Target, a VRR-NUC domain-containing protein from Hyphomicrobiales: MERTKETDIQRAICDYLALKGYFFWRQNTGGMFREGRYFSLPKYSMRGIPDIILIKGGRFIGIEVKNKTGKLSPHQADFARECVKNGGDYIVAKSIDDVQAAGL

Starting nanobody (VHH): QVQLQESGGGLVQAGGSLRLSCAASGSISNGDIMGWYRQAPGKEREFVAAISPYGVTLYADSVKGRFTISRDNAKNTVYLQMNSLKPEDTAVYYCAVKKYSGRSYGYWGQGTQVTVSS

The target site comprises helical residues R11, A12, D15, Y16, A18, L19, K20 and I96, with G21 in a loop and F24 in a strand. Numbering is sequential along each chain, not by an antibody scheme. All structures and outcomes here are computed predictions, untested by experiment.

Mutations are always in the nanobody, and each trial is compared with the parent sequence, the best design so far. The starting nanobody cannot be placed reliably on the target.

## Trial 1

What does Y54L+L58F+K98F do in CDR2 and CDR3?

Result: The variant is inferior by the score. Neither it nor the parent has a reliable placement, so contacts cannot explain the difference.

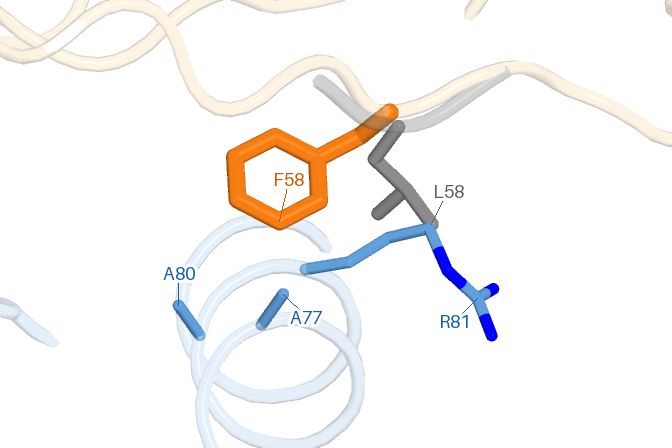
L58F near target A77, A80 and R81, with the old binder overlaid on the new pose (old side chain gray, new orange, target residues blue). Only one of the repeated predictions is pictured each time, with dashes for its possible hydrogen bonds; the description keeps to bonds found in a majority of the models.

## Trial 2

How does S52G+S104T, in CDR2 and CDR3, fare?

Result: It is predicted to bind far more tightly and becomes the parent sequence. A credible complex appears, with G52 grazing target D15 and L19, while T104 makes no consistent contact. Removing the serine side chain may let CDR2 settle against the helix, though neither mutation is tested alone.

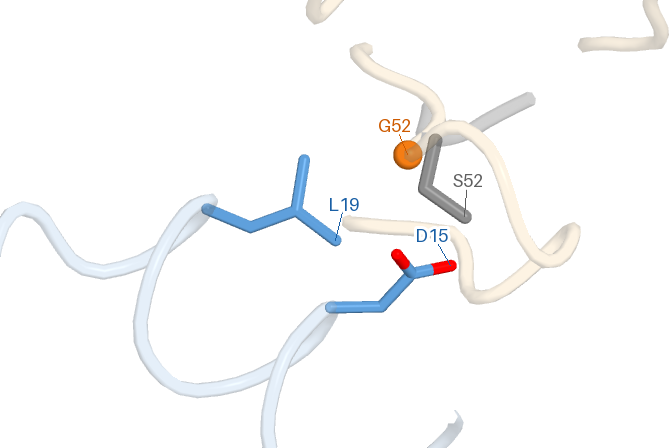
S52G with target D15 and L19.

## Trial 3

What follows from G52S+Y54S in CDR2, plus S101G in CDR3?

Result: The modelled interaction gets much weaker. Both serines hydrogen-bond to target D15, but the backbone bonds from binder positions 54, 55 and 56 to D15 disappear. Also lost are the Y54 ring's contact with target R11 and binder Y100's bond to the target F24 backbone. Position 101 stays uninvolved. Two hydroxyls seem a poor substitute for backbone groups cradling the carboxylate.

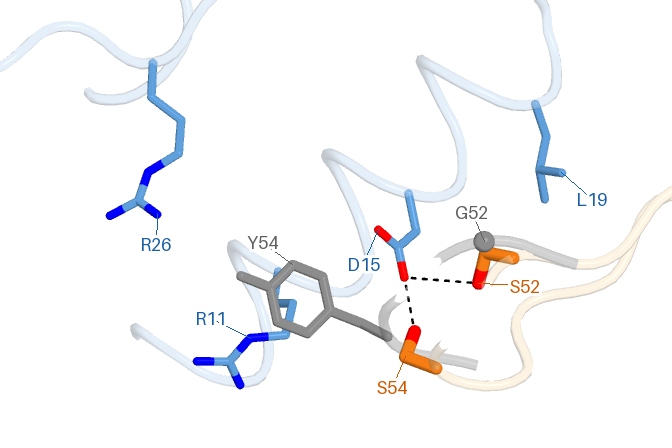
Y54S and G52S with target R11, D15, L19 and R26.

## Trial 4

What happens with P53Y+T57F in CDR2?

Result: Predicted binding is about unchanged, and the parent stays. P53 rests against target D15, whereas Y53 offers it a backbone hydrogen bond. F57, like threonine, only brushes target L19, so the added rings appear to find little to do.

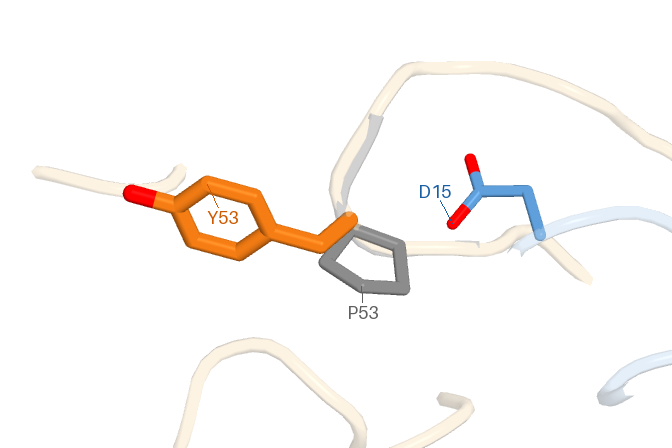
P53Y with target D15.

## Trial 5

How does N30G in CDR1 perform with Y100I+G106D in CDR3?

Result: The combination is predicted to improve binding and is carried forward. Y100 lies against target A18 and F24 and bonds to the F24 backbone, while I100 merely skims A18. Positions 30 and 106 make no regular contact before or after, so the contacts do not explain the gain.

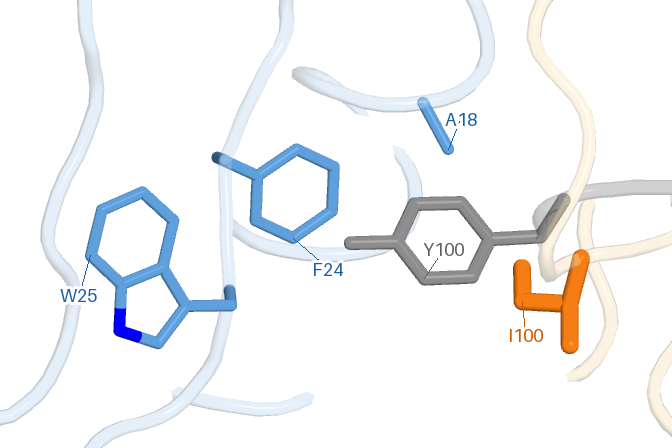
Y100I with target A18, F24 and W25.

## Trial 6

What is the effect of G55D+V56L in CDR2, with I100V in CDR3?

Result: The variant is far inferior by the score, and its placement becomes uncertain. In the parent, G55 and V56 bond to target D15 through their backbones, and V56 nestles among target A12, D15, Y16, L19 and I96. Aspartate may repel D15, and leucine may fit that niche poorly. Position 100 has only a faint target A18 contact to lose.

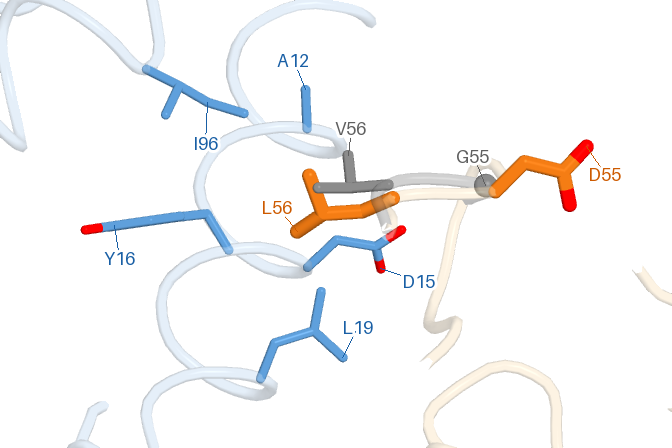
V56L and G55D overlaid on the parent's pose, with target A12, D15, Y16, L19 and I96.

## Trial 7

What does I33L+G55S+K98Y, one mutation in each CDR, do?

Result: It is predicted to bind more weakly. L33 adds target L19 to isoleucine's A18 contact, S55 keeps the backbone bond to target D15, and binder R103 gains a bond to the target Y22 backbone. However, Y98 loses lysine's hydrogen bond to the A18 backbone. That loss, or reduced flexibility at 55, may outweigh the gains.

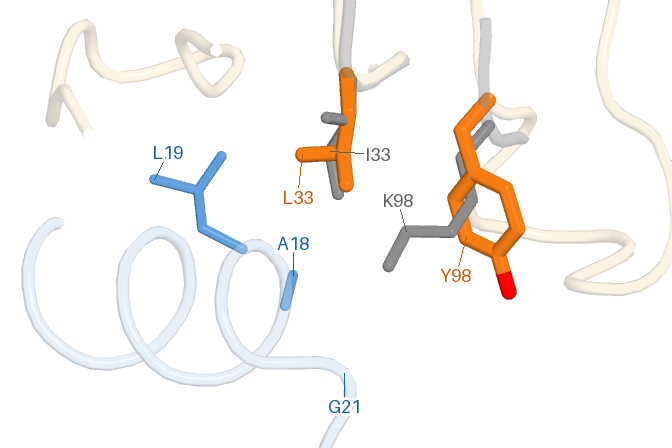
I33L and K98Y with target A18, L19 and G21.

## Trial 8

How does I33P in CDR1 fare with A50G+Y54W in CDR2?

Result: The modelled interaction stays about as strong, and the parent is retained. W54 keeps tyrosine's contacts with target R11 and D15, backbone bond included, suggesting that another large ring can serve. P33 only grazes target A18 and L19, and position 50 still brushes L19. Binder L58 gains target K20, while binder V56 loses target Y16 and L19.

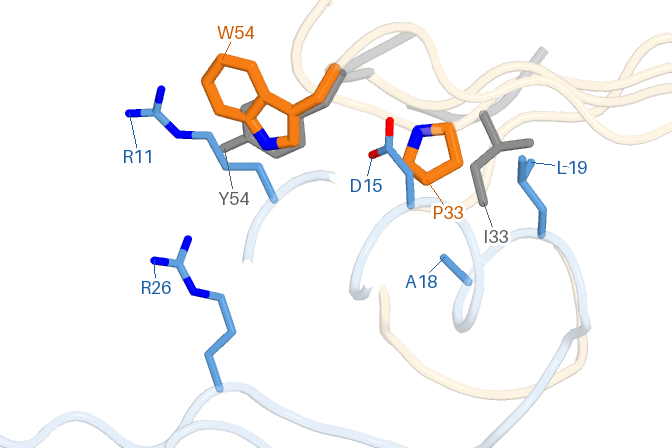
Y54W and I33P with target R11, D15, A18, L19 and R26.

## Trial 9

What comes of Y54K+V56T in CDR2?

Result: The pair is predicted to impair binding severely, and no dependable complex remains. Lysine replaces the ring beside target R11 with a like charge. Threonine has valine's shape but brings a hydroxyl to a largely nonpolar niche. Either could be responsible.

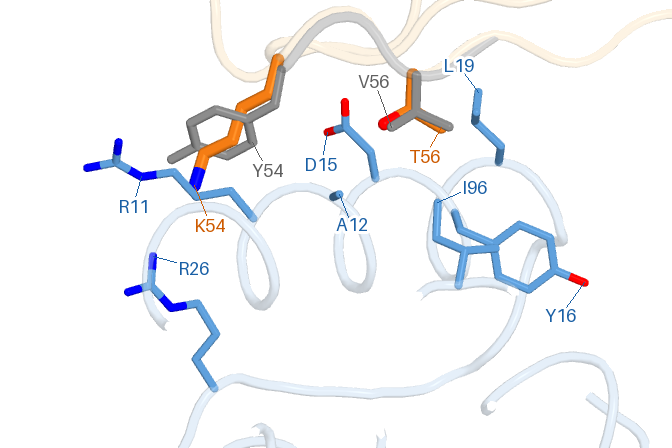
V56T and Y54K overlaid on the parent's pose, with target R11, A12, D15, Y16, L19, R26 and I96.

## Trial 10

And Y54R+T57S, also in CDR2?

Result: Predicted binding is much weaker, with no trustworthy placement. T57 makes only glancing contact with target L19, so losing the Y54 ring is the likelier cause. Arginine could in principle pair with target D15, but would also sit near positively charged R11.

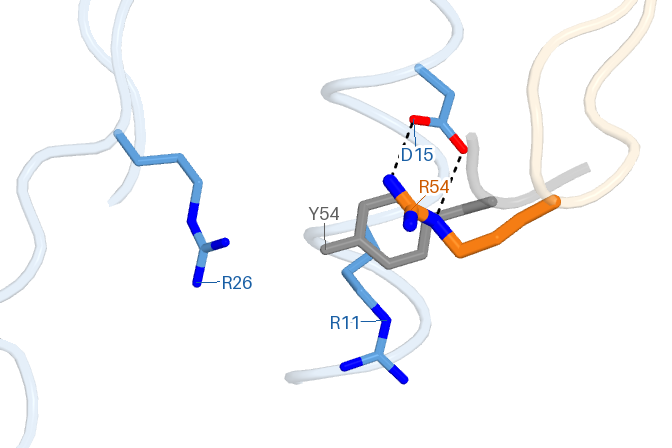
Y54R with target R11, D15 and R26.

## Trial 11

What does I33R+Y54R do across CDR1 and CDR2?

Result: By the score it is far inferior, and the binder's position is again unresolved. Charged side chains replace both I33 against target A18 and Y54 against target R11 and D15. R54 also features in trial 10, so R33's share is unclear.

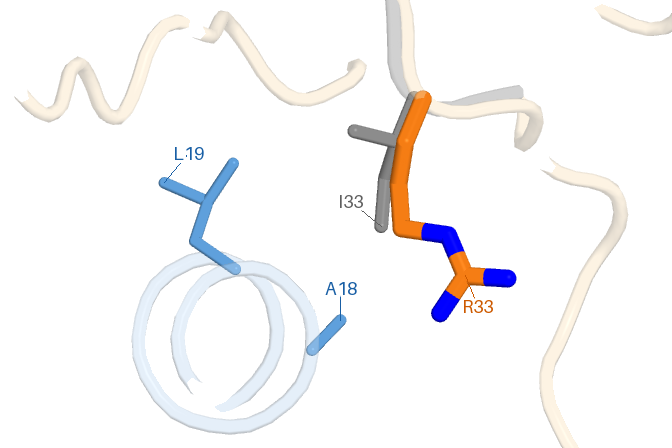
I33R overlaid on the parent's pose, with target A18 and L19.

## Trial 12

How does I51L+Y54F+G55R in CDR2 perform?

Result: The modelled interaction weakens sharply, although the contacts do not show why. L51 still skims target L19, F54 keeps tyrosine's contacts, R55 keeps the backbone bond to target D15, and binder L58 gains target K20. Arginine may strain a turn suited to glycine, but a role for the missing tyrosine hydroxyl cannot be excluded.

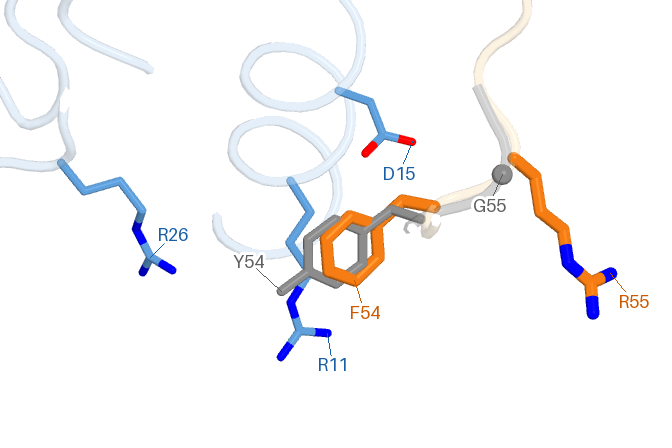
Y54F and G55R with target R11, D15 and R26.

## Trial 13

What happens when Y54S in CDR2 joins R103Y in CDR3?

Result: The variant is predicted to bind far more weakly. S54 bonds to target D15 through both backbone and side chain, but loses R11, and binder G55 and V56 lose their D15 bonds. Previously idle position 103 now meets target F23, and binder L58 reaches target K20. With trial 3, this suggests that the ring at 54 helps hold the loop around D15.

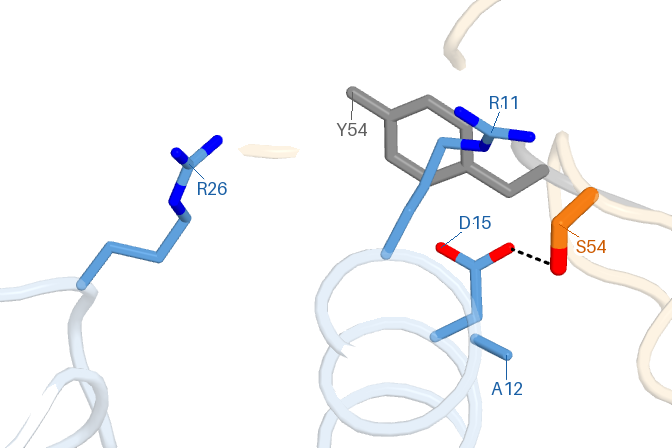
Y54S with target R11, A12, D15 and R26.

## Trial 14

What is the effect of A50G+T57I in CDR2, with I100Y in CDR3?

Result: The modelled interaction gets stronger, and this becomes the parent sequence. The restored Y100 lies against target A18 and F24, where isoleucine only skims A18, and binder L58 gains target K20. Positions 50 and 57 still just brush target L19. The ring's broader nonpolar contact plausibly helps, though it is not isolated, and trial 5 improves while removing it.

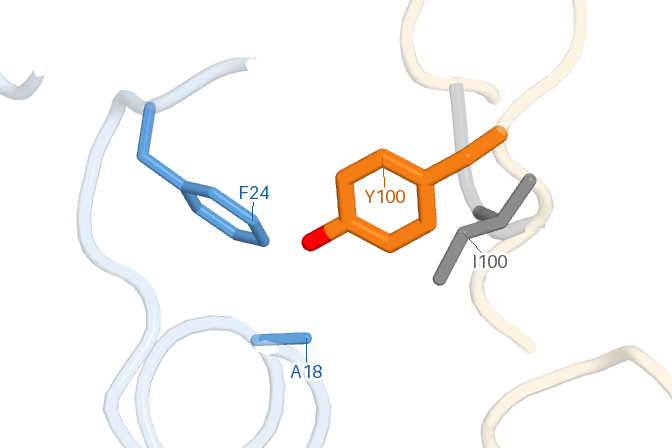
I100Y with target A18 and F24.

## Trial 15

How does I33L in CDR1 fare with G55R+L58V in CDR2?

Result: This set is predicted to impair binding greatly. L33 keeps target L19 but trades A18 for D15, and V58 adds target Y16 to L19 and K20. Meanwhile, binder P53 and Y54 lose their hold on D15, and R55 loses glycine's backbone bond to it. A disturbed turn is the likely cost.

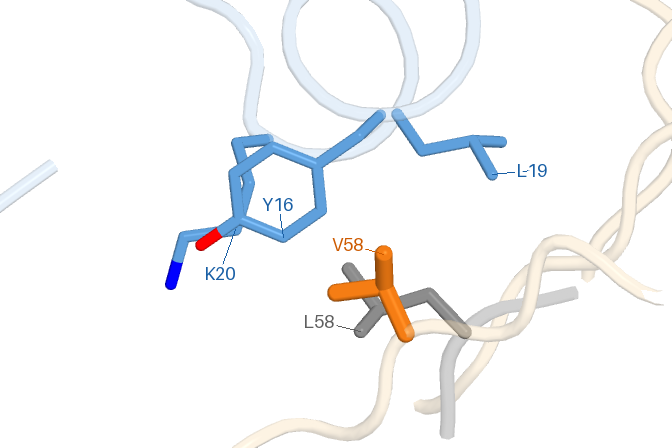
L58V with target Y16, L19 and K20.

## Trial 16

What follows from I33V in CDR1 and G50N+G52S in CDR2?

Result: The variant is far inferior by the score and cannot be placed with confidence. Valine shortens a side chain that rests on target A18 and L19. Both glycines lie close to L19, so side chains there may crowd the helix.

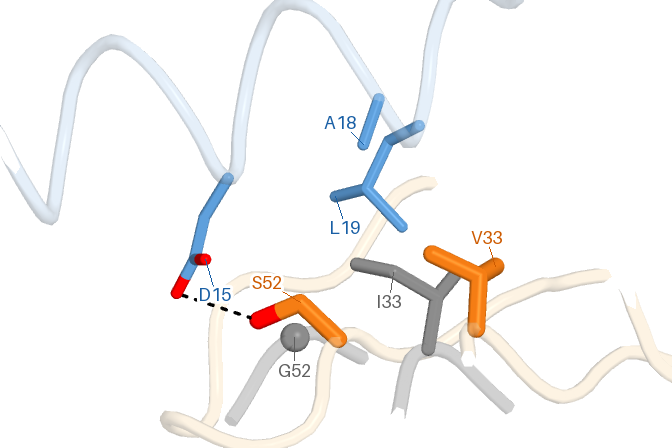
I33V and G52S with target D15, A18 and L19.

## Trial 17

What does Y54K+G55N in CDR2 do alongside K98I in CDR3?

Result: Predicted binding falls steeply, leaving no reliable pose. K98 only grazes target A18 and G21 in this parent, whereas Y54 and G55 both bond to target D15. The CDR2 mutations are therefore the stronger suspects.

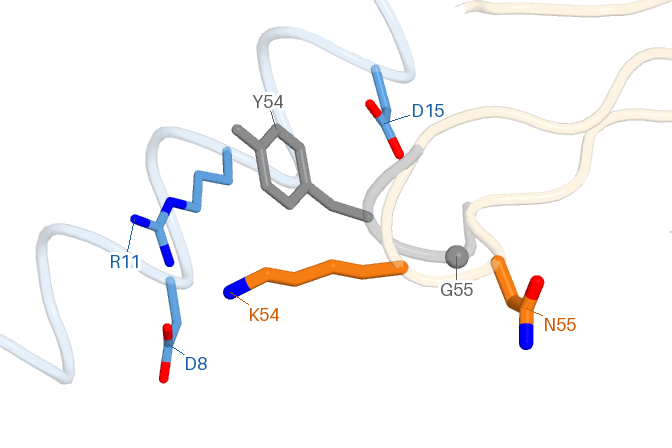
Y54K and G55N overlaid on the parent's pose, with target D8, R11 and D15.

## Trial 18

How does G50F+Y54Q in CDR2 perform?

Result: The modelled interaction is much weaker and its geometry uncertain. Glutamine is uncharged but lacks the ring that lies against target R11 and D15. Phenylalanine adds bulk near target L19, and the two effects cannot be separated.

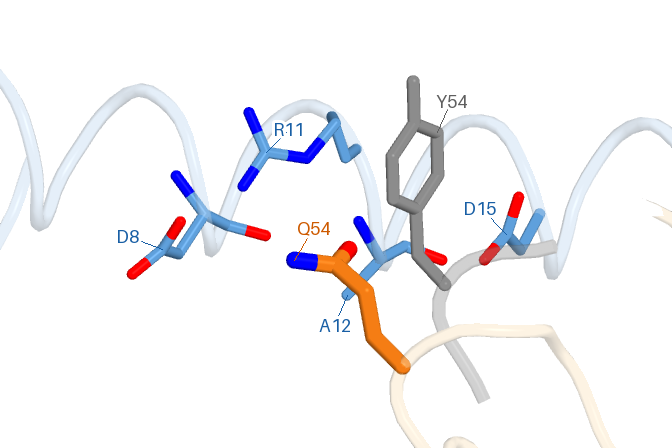
Y54Q with target D8, R11, A12 and D15.

## Trial 19

What comes of I51A+G52S+L58P in CDR2?

Result: It is predicted to bind much more weakly, and the binder shifts. S52 hydrogen-bonds to target D15, while binder P53 loses its D15 contact and Y54 and G55 lose their backbone bonds. P58 swaps target K20 for Y16, and A51 still grazes L19. New contacts from binder I33 to D15, and from framework Y37 and F47 to L19, apparently do not compensate. As in trial 3, serine may compete with the loop backbone for D15.

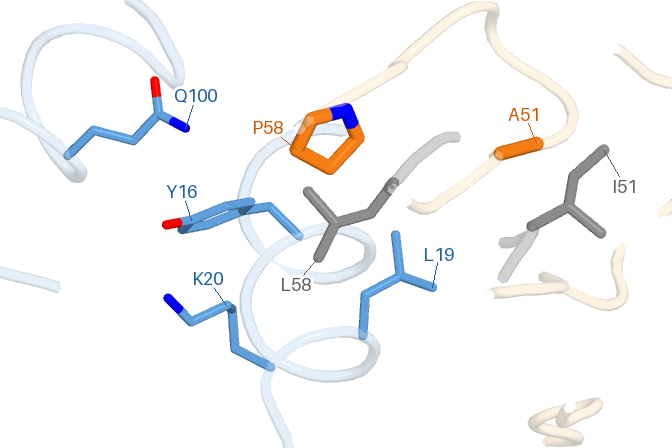
L58P and I51A with target Y16, L19, K20 and Q100.

## What the predictions favor

The best design, from trial 14, carries N30G+A50G+S52G+T57I+S104T+G106D. It is far superior to the start by the score and has a confidently modelled interface.

Final sequence: QVQLQESGGGLVQAGGSLRLSCAASGSISGGDIMGWYRQAPGKEREFVAGIGPYGVILYADSVKGRFTISRDNAKNTVYLQMNSLKPEDTAVYYCAVKKYSGRTYDYWGQGTQVTVSS

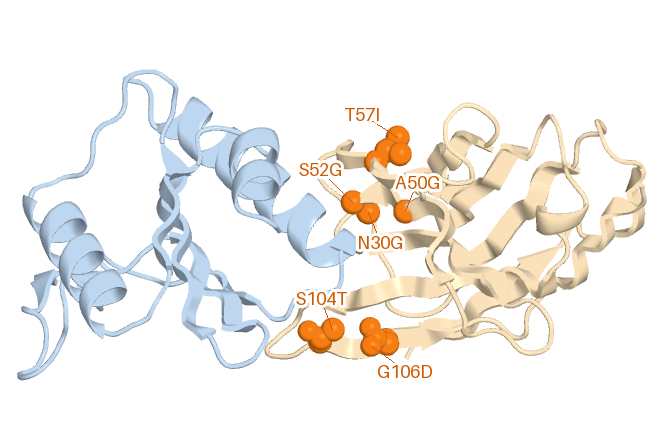
The final complex, with the target pale blue, the binder pale orange and side chains that differ from the start as orange spheres.

The predictions favor a CDR2 turn that wraps target D15, with P53 resting against it and the backbones of Y54, G55 and V56 supplying hydrogen bonds. Glycine is favored at 52 and 55, a large aromatic at 54 against target R11 (tyrosine, or possibly tryptophan), and compact, nonpolar valine at 56 among target A12, Y16, L19 and I96.

Around this core, binder I33 covers target A18 and L19, L58 meets L19 and K20, and Y100 lies on A18 and F24. Nonpolar or aromatic side chains seem to suit these positions, although the ring at 100 is not essential.

The predictions argue against serine at 52, small or charged residues or glutamine at 54, any side chain at 55, and leucine or threonine at 56. These preferences are inferred from combined mutations, but one pattern recurs: new side-chain bonds to D15 do not make up for losing the backbone bonds around it.